Target, a winged helix-turn-helix transcriptional regulator from an unclassified Caudoviricetes virus (possibly a single domain of it): MLLIDSSLAKIYTIQGTDGQSHKLNTIDKFIYQYLANSILDSESVSEKGISYDLGVSLGTVNNCIKKLVKVGFISKDRVKHKGQWKGTTYKVYDFLSLEGVEYFNLKGEQL

Starting binder, a 69-residue minibinder: SKRLKKTLKKLIKAKKQGEKKAIKKVIRLVLSVLVKIDKNDDDDDGDDDEIADEILEVLIELWPIIRRS

Predicted structure:
Amino acid sequence: MLLIDSSLAKIYTIQGTDGQSHKLNTIDKFIYQYLANSILDSESVSEKGISYDLGVSLGTVNNCIKKLVKVGFISKDRVKHKGQWKGTTYKVYDFLSLEGVEYFNLKGEQL
Amino acid sequence: SKRLKKTLKKLIKAKKQGEKKAIKKVIRLVLSVLVKIDKNDDDDDGDDDEIADEILEVLIELWPIIRRS
């Protein structure tokens, strides 16, 4: 069931190959794990569904998803019909498999 | 971080009692506290990392209750 390494919890910032740094908070990490588990269970996932399940605002969910896409932890594909949103699919990647990405703890020490 | 410790204790207590409605209520409280702490980064230290790690682990264990929406 659990695909994601436990060291995820110790990540404070992520530095990508472009030198950009991103802060990863506990809610970001939980949504990442939520998506990983949902895909294993073959359950459909939407931002509204996550918001309802967790009691977290839709805006917060959206921001977490955008961050996870930007750092490469997930990918998000939309299905459109004549310019209207029809559905979303997610792919979840193992953060330890990402190339050129560096992880730092709260003290600034590389993990 | 005193707030995070109290939140973790409530989460563990709710898990032990096993009542789904109470667990969902505490999970939502936990997440609301985490959102507020992220916005108010005034007193961030190493204790918060350890507490956040433990909170994340417990939330993952409660997955079946969270998903049953």

The site is a largely helical surface of the target, where nonpolar Ile27, Phe30, Tyr34, Leu54 and Val56 lie among polar residues such as Asn25, Lys29, Gln33, Asn37 and Asp41. The binder meets it with its second and third helices. All structures and outcomes here are computed predictions, and none has been checked by experiment. Each round alters the working design, the best sequence found up to that point.

## Round 1: R28L/D38T

In silico, the R28L/D38T variant's affinity declines relative to the starting design. In the binder's second helix, Arg28 hydrogen-bonds to the backbone of target Tyr52 and lies against Leu54, while Asp38 hydrogen-bonds to target Asn25. Leucine cannot make the first bond, and threonine may be poorly placed for the second. The variant has no reliable pose, and the loss cannot be assigned to either substitution.

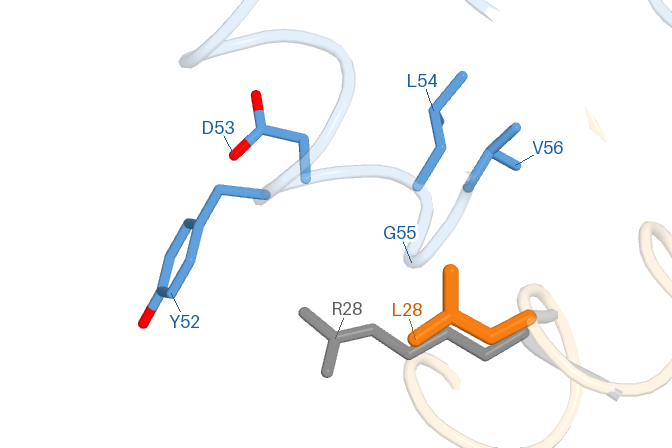
R28L, with the variant laid onto the earlier design's pose, near target Tyr52, Asp53 and Leu54; old side chains are gray, new ones orange and target residues blue. Only one of the repeated predictions is pictured each time, with dashes for its possible hydrogen bonds; the description keeps to bonds found in a majority of the models.

## Round 2: L56V

When L56V is introduced, the complex is predicted to be weaker. Leu56, in the binder's third helix, rests on target Ala9, Lys29 and Phe30. No dependable pose emerges with valine, whose shorter side chain probably leaves this space underfilled.

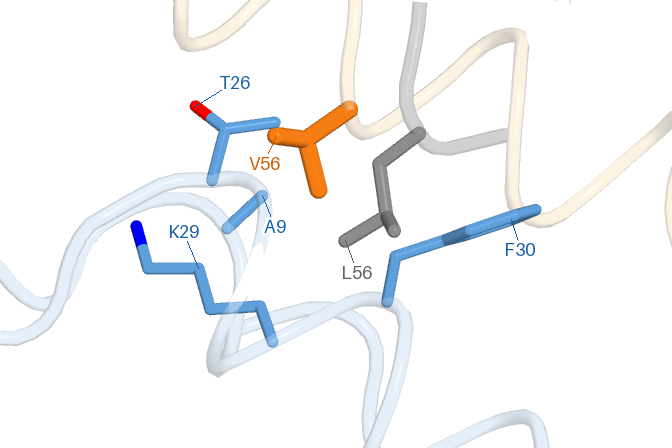
L56V beside target Ala9, Thr26, Lys29 and Phe30.

## Round 3: I60S

Per the model, binding moves downward after I60S. Binder Ile60, a helical turn beyond Leu56, packs against target Gln33. The serine variant cannot be placed with confidence, but a small polar group would plausibly give up much of that packing.

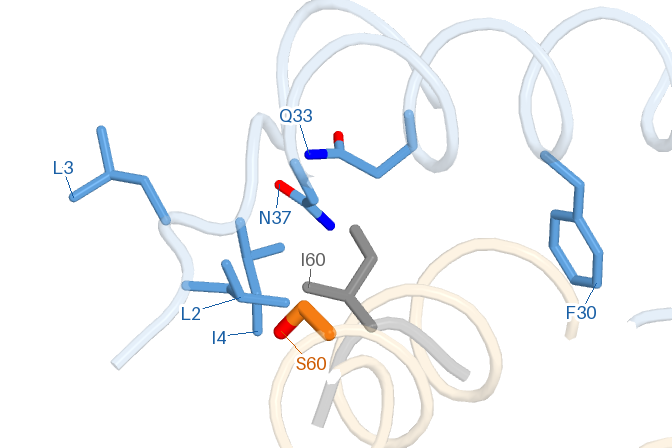
I60S near target Phe30, Gln33 and Asn37.

## Round 4: L34E

L34E is predicted to bind more loosely than the working design. Leu34, in the binder's second helix, covers target Thr26 and Ile27. The variant's pose is uncertain; a likely cost is that a carboxylate must shed water to sit against a mostly nonpolar patch.

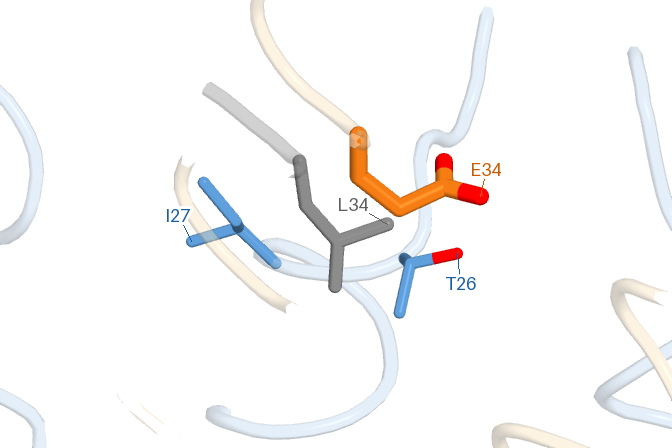
L34E beside target Thr26 and Ile27.

## Round 5: D45A/I60T

Against the working design, D45A/I60T likely ties on predicted binding. Asp45, in a binder loop, has no lasting target contact, and alanine only grazes target Leu106. The new threonine keeps isoleucine's contact with target Gln33, although binder Leu34 loses target Ile27. Threonine, like isoleucine, branches at the β-carbon, which may explain why it is tolerated. Neither substitution is kept.

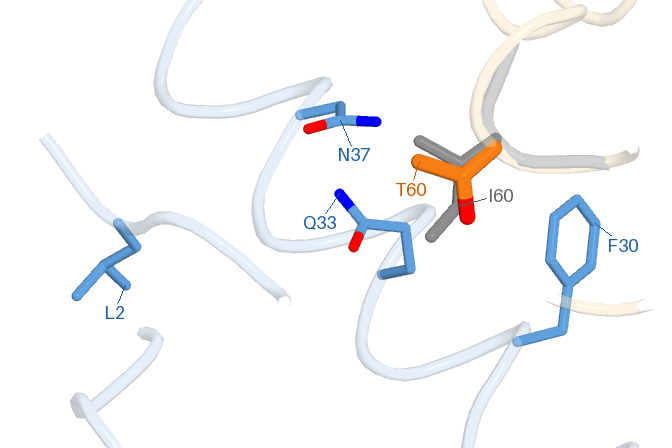
I60T near target Phe30, Gln33 and Asn37.

## Round 6: I60G

The computed affinity of the I60G variant falls below that of the working design, which is still the starting sequence. Glycine removes the side chain that meets target Gln33 and tends to loosen helices. Either effect could contribute, and no trustworthy pose is available to distinguish them.

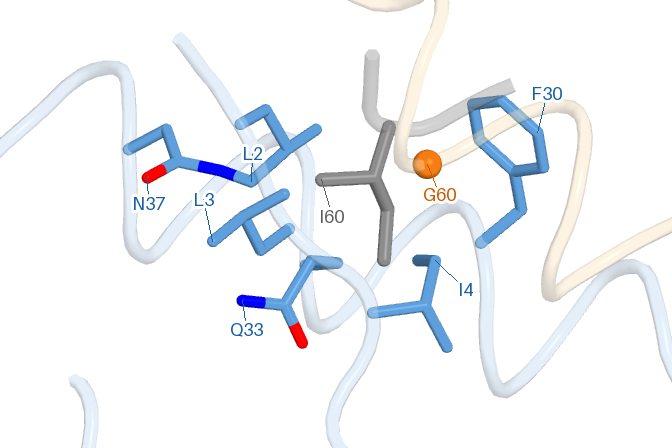
I60G near target Phe30, Gln33 and Asn37.

## Round 7: L56F

With L56F, the modelled complex is tighter. The phenylalanine retains leucine's contacts with target Ala9, Lys29 and Phe30 and extends to Leu8, Thr26 and Gln33. Taken with the valine result, this suggests a roomy pocket that rewards a large nonpolar side chain. L56F enters the working design.

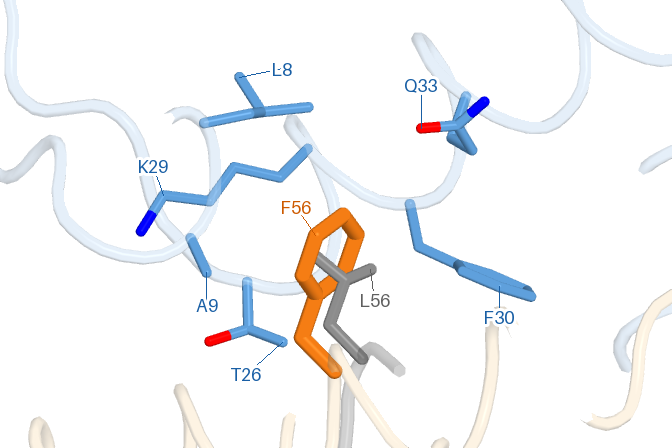
L56F among target Leu8, Ala9, Thr26, Lys29, Phe30 and Gln33.

## Round 8: V35E/P64Q

Predicted binding moves sharply upward after V35E/P64Q. Val35, in the binder's second helix, packs against target Ile27. Glutamate instead lies along target Val56 and Thr60, hydrogen-bonding to the backbone of Ser57 and the side chains of Ser57 and Thr60. Such a cluster of donors can repay a carboxylate for the water it loses.

In the binder's third helix, Pro64 has no regular target contact, whereas glutamine reaches target Met1 and Leu3 and may also regularize the helix. Elsewhere, binder Lys24 gains a salt bridge to target Asp53 and binder Arg67 meets target Met1, while the binder's contacts with target Ile27 (from Leu31), Asn25 (from Asp38) and Lys23 (from Asp41) weaken or lapse. This round cannot divide the credit, and both substitutions are carried forward.

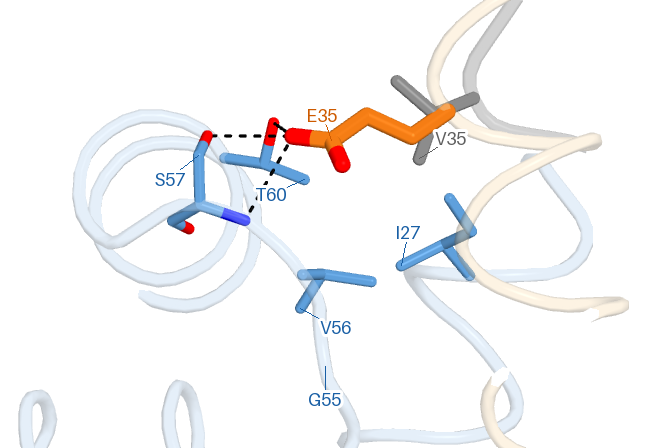
V35E near target Ile27, Val56, Ser57 and Thr60.

## Round 9: D49Y

In the model, D49Y is probably indistinguishable from the working design. Asp49, in the binder's third helix, touches target Tyr12. Tyrosine keeps that contact, adds target Leu106, and hydrogen-bonds to Lys29 and the backbone of Ile11 and Tyr12. The contacts do not explain why these additions bring no gain. Aspartate stays.

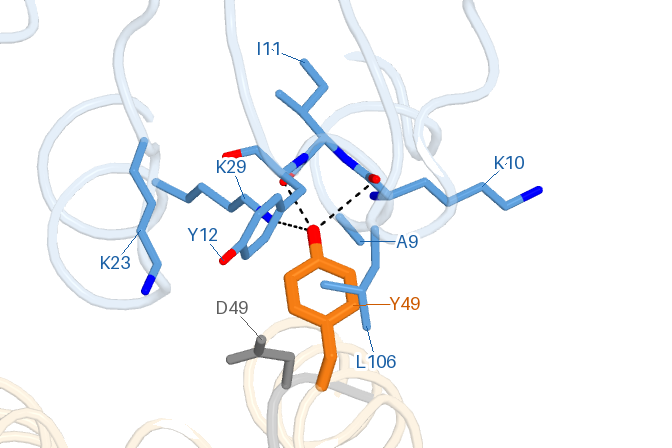
D49Y near target Ile11, Tyr12, Lys29 and Leu106.

## Round 10: I60M

Against the working design, I60M likely loses on computed binding. Methionine meets target Phe30 and Gln33, just as isoleucine now does. However, binder Gln64 and Arg67 lose target Met1, and Arg67 loses its salt bridge to target Glu43. The longer, unbranched side chain may shift how the end of the helix sits.

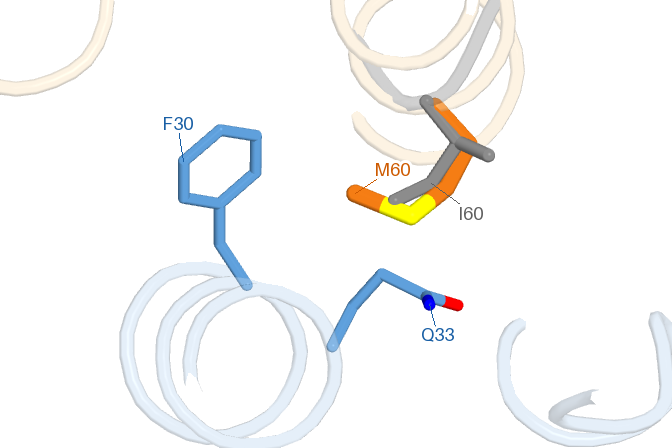
I60M against target Phe30 and Gln33.

## Round 11: D38N/L59M/I60V

In silico, the D38N/L59M/I60V variant's affinity improves over the working design. Binder Asn38 only brushes target Asn25 and Ile27, without aspartate's hydrogen bond to Asn25. In the third helix, Met59 takes over leucine's contact with target Phe30, and Val60 keeps isoleucine's contacts with Phe30 and Gln33. Binder Arg67 loses target Met1. A subtly better fit around Phe30 is possible, but the contacts neither explain the gain nor single out its source. All three substitutions are retained.

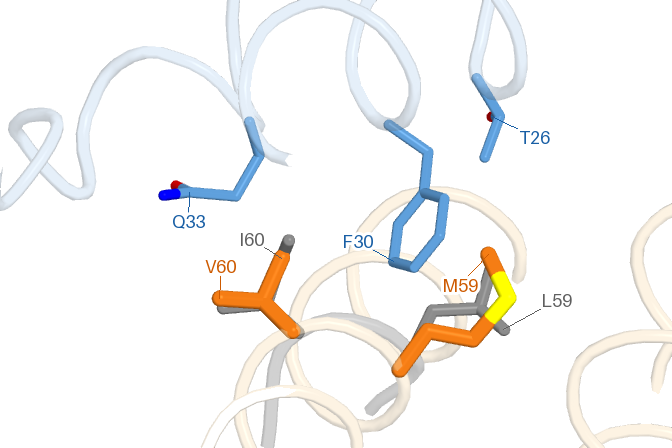
I60V and L59M near target Thr26, Phe30 and Gln33.

## Round 12: V60M

When V60M is introduced, the predicted complex is weaker. Methionine again contacts target Phe30 and Gln33, and binder Leu31 even gains target Val56, so the contacts alone do not account for the decline. Across the series, position 60 seems to prefer a compact β-branched residue: isoleucine, valine and threonine are accommodated, while serine, glycine and methionine fare worse. Valine remains.

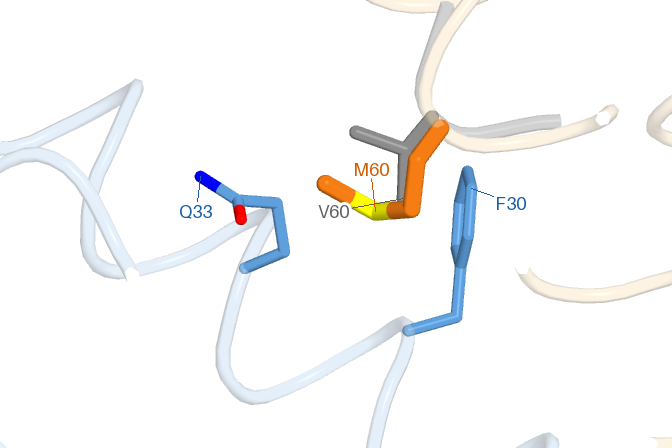
V60M against target Phe30 and Gln33.

## Round 13: E35I

Per the model, binding drops steeply after E35I. Isoleucine packs against target Ile27 and Val56 but forfeits glutamate's hydrogen bonds to Ser57 and Thr60. Binder Leu31 gains target Val56, while binder Val60 loses target Phe30 and Arg67 loses its salt bridge to target Glu43. This single substitution shows that Glu35 matters in its own right, most likely through polar bonds that nonpolar packing cannot replace. Glutamate is kept.

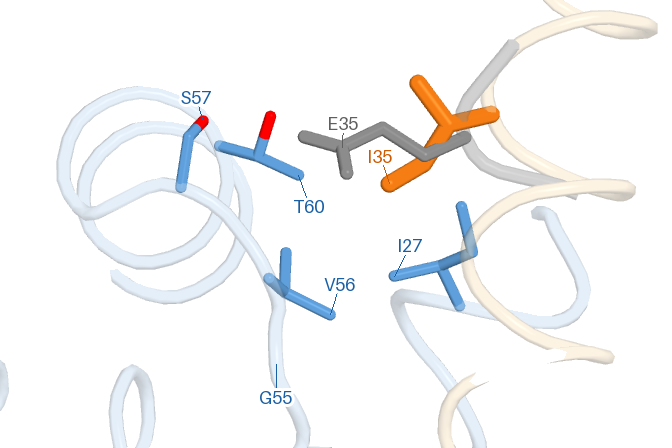
E35I near target Ile27, Val56, Ser57 and Thr60.

## Round 14: D53L

D53L is expected to bind more loosely than the working design. Asp53, in the binder's third helix, sits against target Ala9, whereas leucine turns to target Leu106. Binder Asp49 gains a hydrogen bond to target Tyr12 and a salt bridge to Lys23, and binder Glu50 also meets Leu106. These additions leave the decline unexplained, though losing the Ala9 contact may play a part. The substitution is dropped.

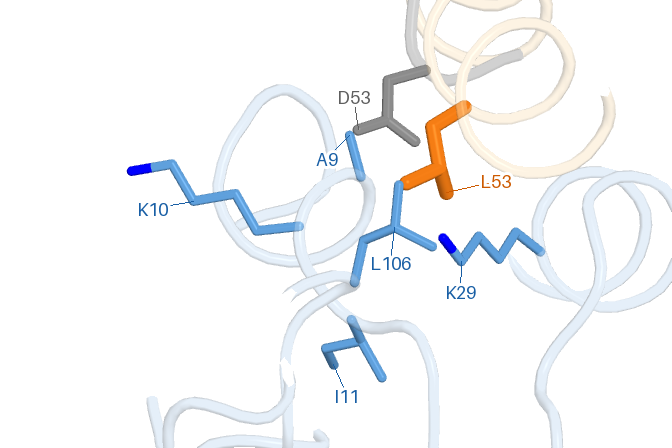
D53L near target Ala9, Lys29 and Leu106.

## Round 15: I66V

Against the working design, I66V likely wins on predicted binding. Ile66, late in the binder's third helix, touches target Phe30 in the starting design but by now has no persistent target contact, and valine has none either. The only change seen is that binder Arg67 loses its salt bridge to target Glu43. The gain has no evident source at the interface and may arise within the binder. I66V joins the working design.

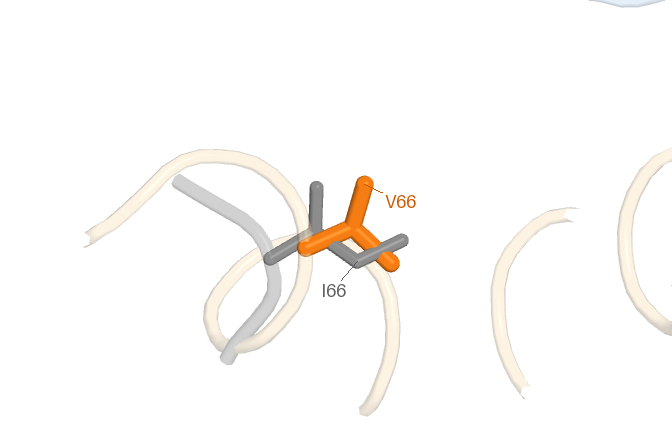
I66V, with no target residue close enough to be drawn.

## Round 16: L31Q/Q64I

The computed affinity of the L31Q/Q64I variant falls far below that of the working design. Leu31, in the binder's second helix, packs against target Phe30 and Leu54, while binder Gln64 touches target Leu3 and hydrogen-bonds to Asn37. The pair puts an amide on a nonpolar patch and removes one from a polar partner. Either could be costly, and no convincing pose remains. Both are discarded.

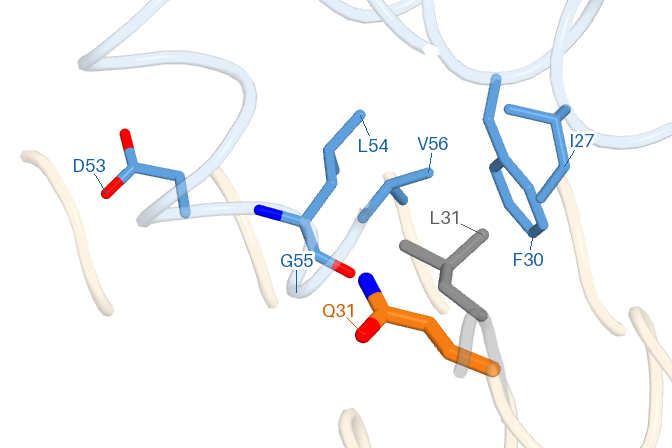
L31Q near target Ile27, Phe30, Leu54 and Val56.

## Round 17: R3M

With R3M, the modelled complex is about as tight as before. Position 3 lies in the binder's first helix, where neither arginine nor methionine makes sustained contact with the target, which fits the lack of effect. Arginine stays.

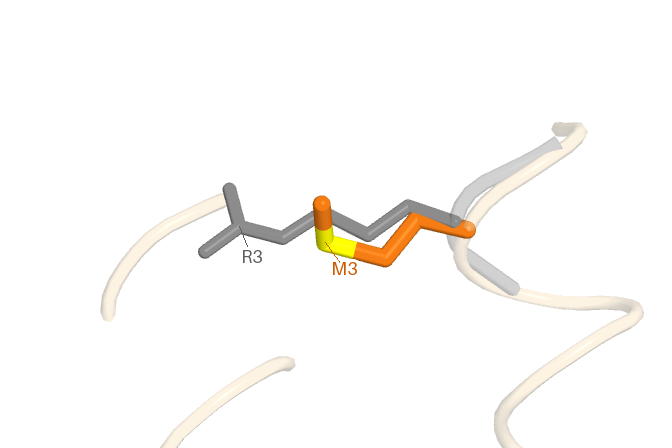
R3M, with no target residue near enough to be shown.

## What the target wants

The best design overall is the one from round 15, carrying V35E/D38N/L56F/L59M/I60V/P64Q/I66V. It has a confidently modelled interface and is predicted to bind far better than the start.

Final binder: SKRLKKTLKKLIKAKKQGEKKAIKKVIRLVLSVLEKINKNDDDDDGDDDEIADEIFEVMVELWQIVRRS

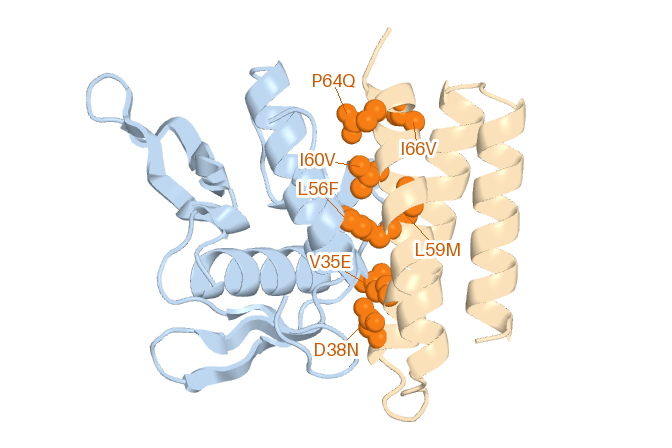
The final complex, with the target pale blue, the binder pale orange and the side chains that differ from the start as orange spheres.

The predictions favor a nonpolar core around target Phe30, supplied by binder Ile27, Leu31, Phe56, Met59, Val60 and Trp63, with binder Leu34 covering target Thr26 and Ile27 alongside. Position 56 does best with a large aromatic side chain, and position 60 with a compact β-branched one.

Around this core, they favor polar residues with specific partners, most clearly binder Glu35 facing target Ser57 and Thr60. The final model also pairs binder Arg28 with the backbone of target Tyr52 and Asp53, Gln64 with target Asn37, Lys24 with target Asp53 and Arg67 with target Asp41, although none of these is tested alone.

The predictions disfavor a smaller residue at binder position 56; glycine, serine or methionine at 60; glutamate at 34; leucine at 53; and a nonpolar replacement for Glu35. On the weaker evidence of paired substitutions, Arg28, Leu31 and Gln64 are also best left in place. Extra contacts toward target Tyr12 and Leu106 bring no predicted benefit.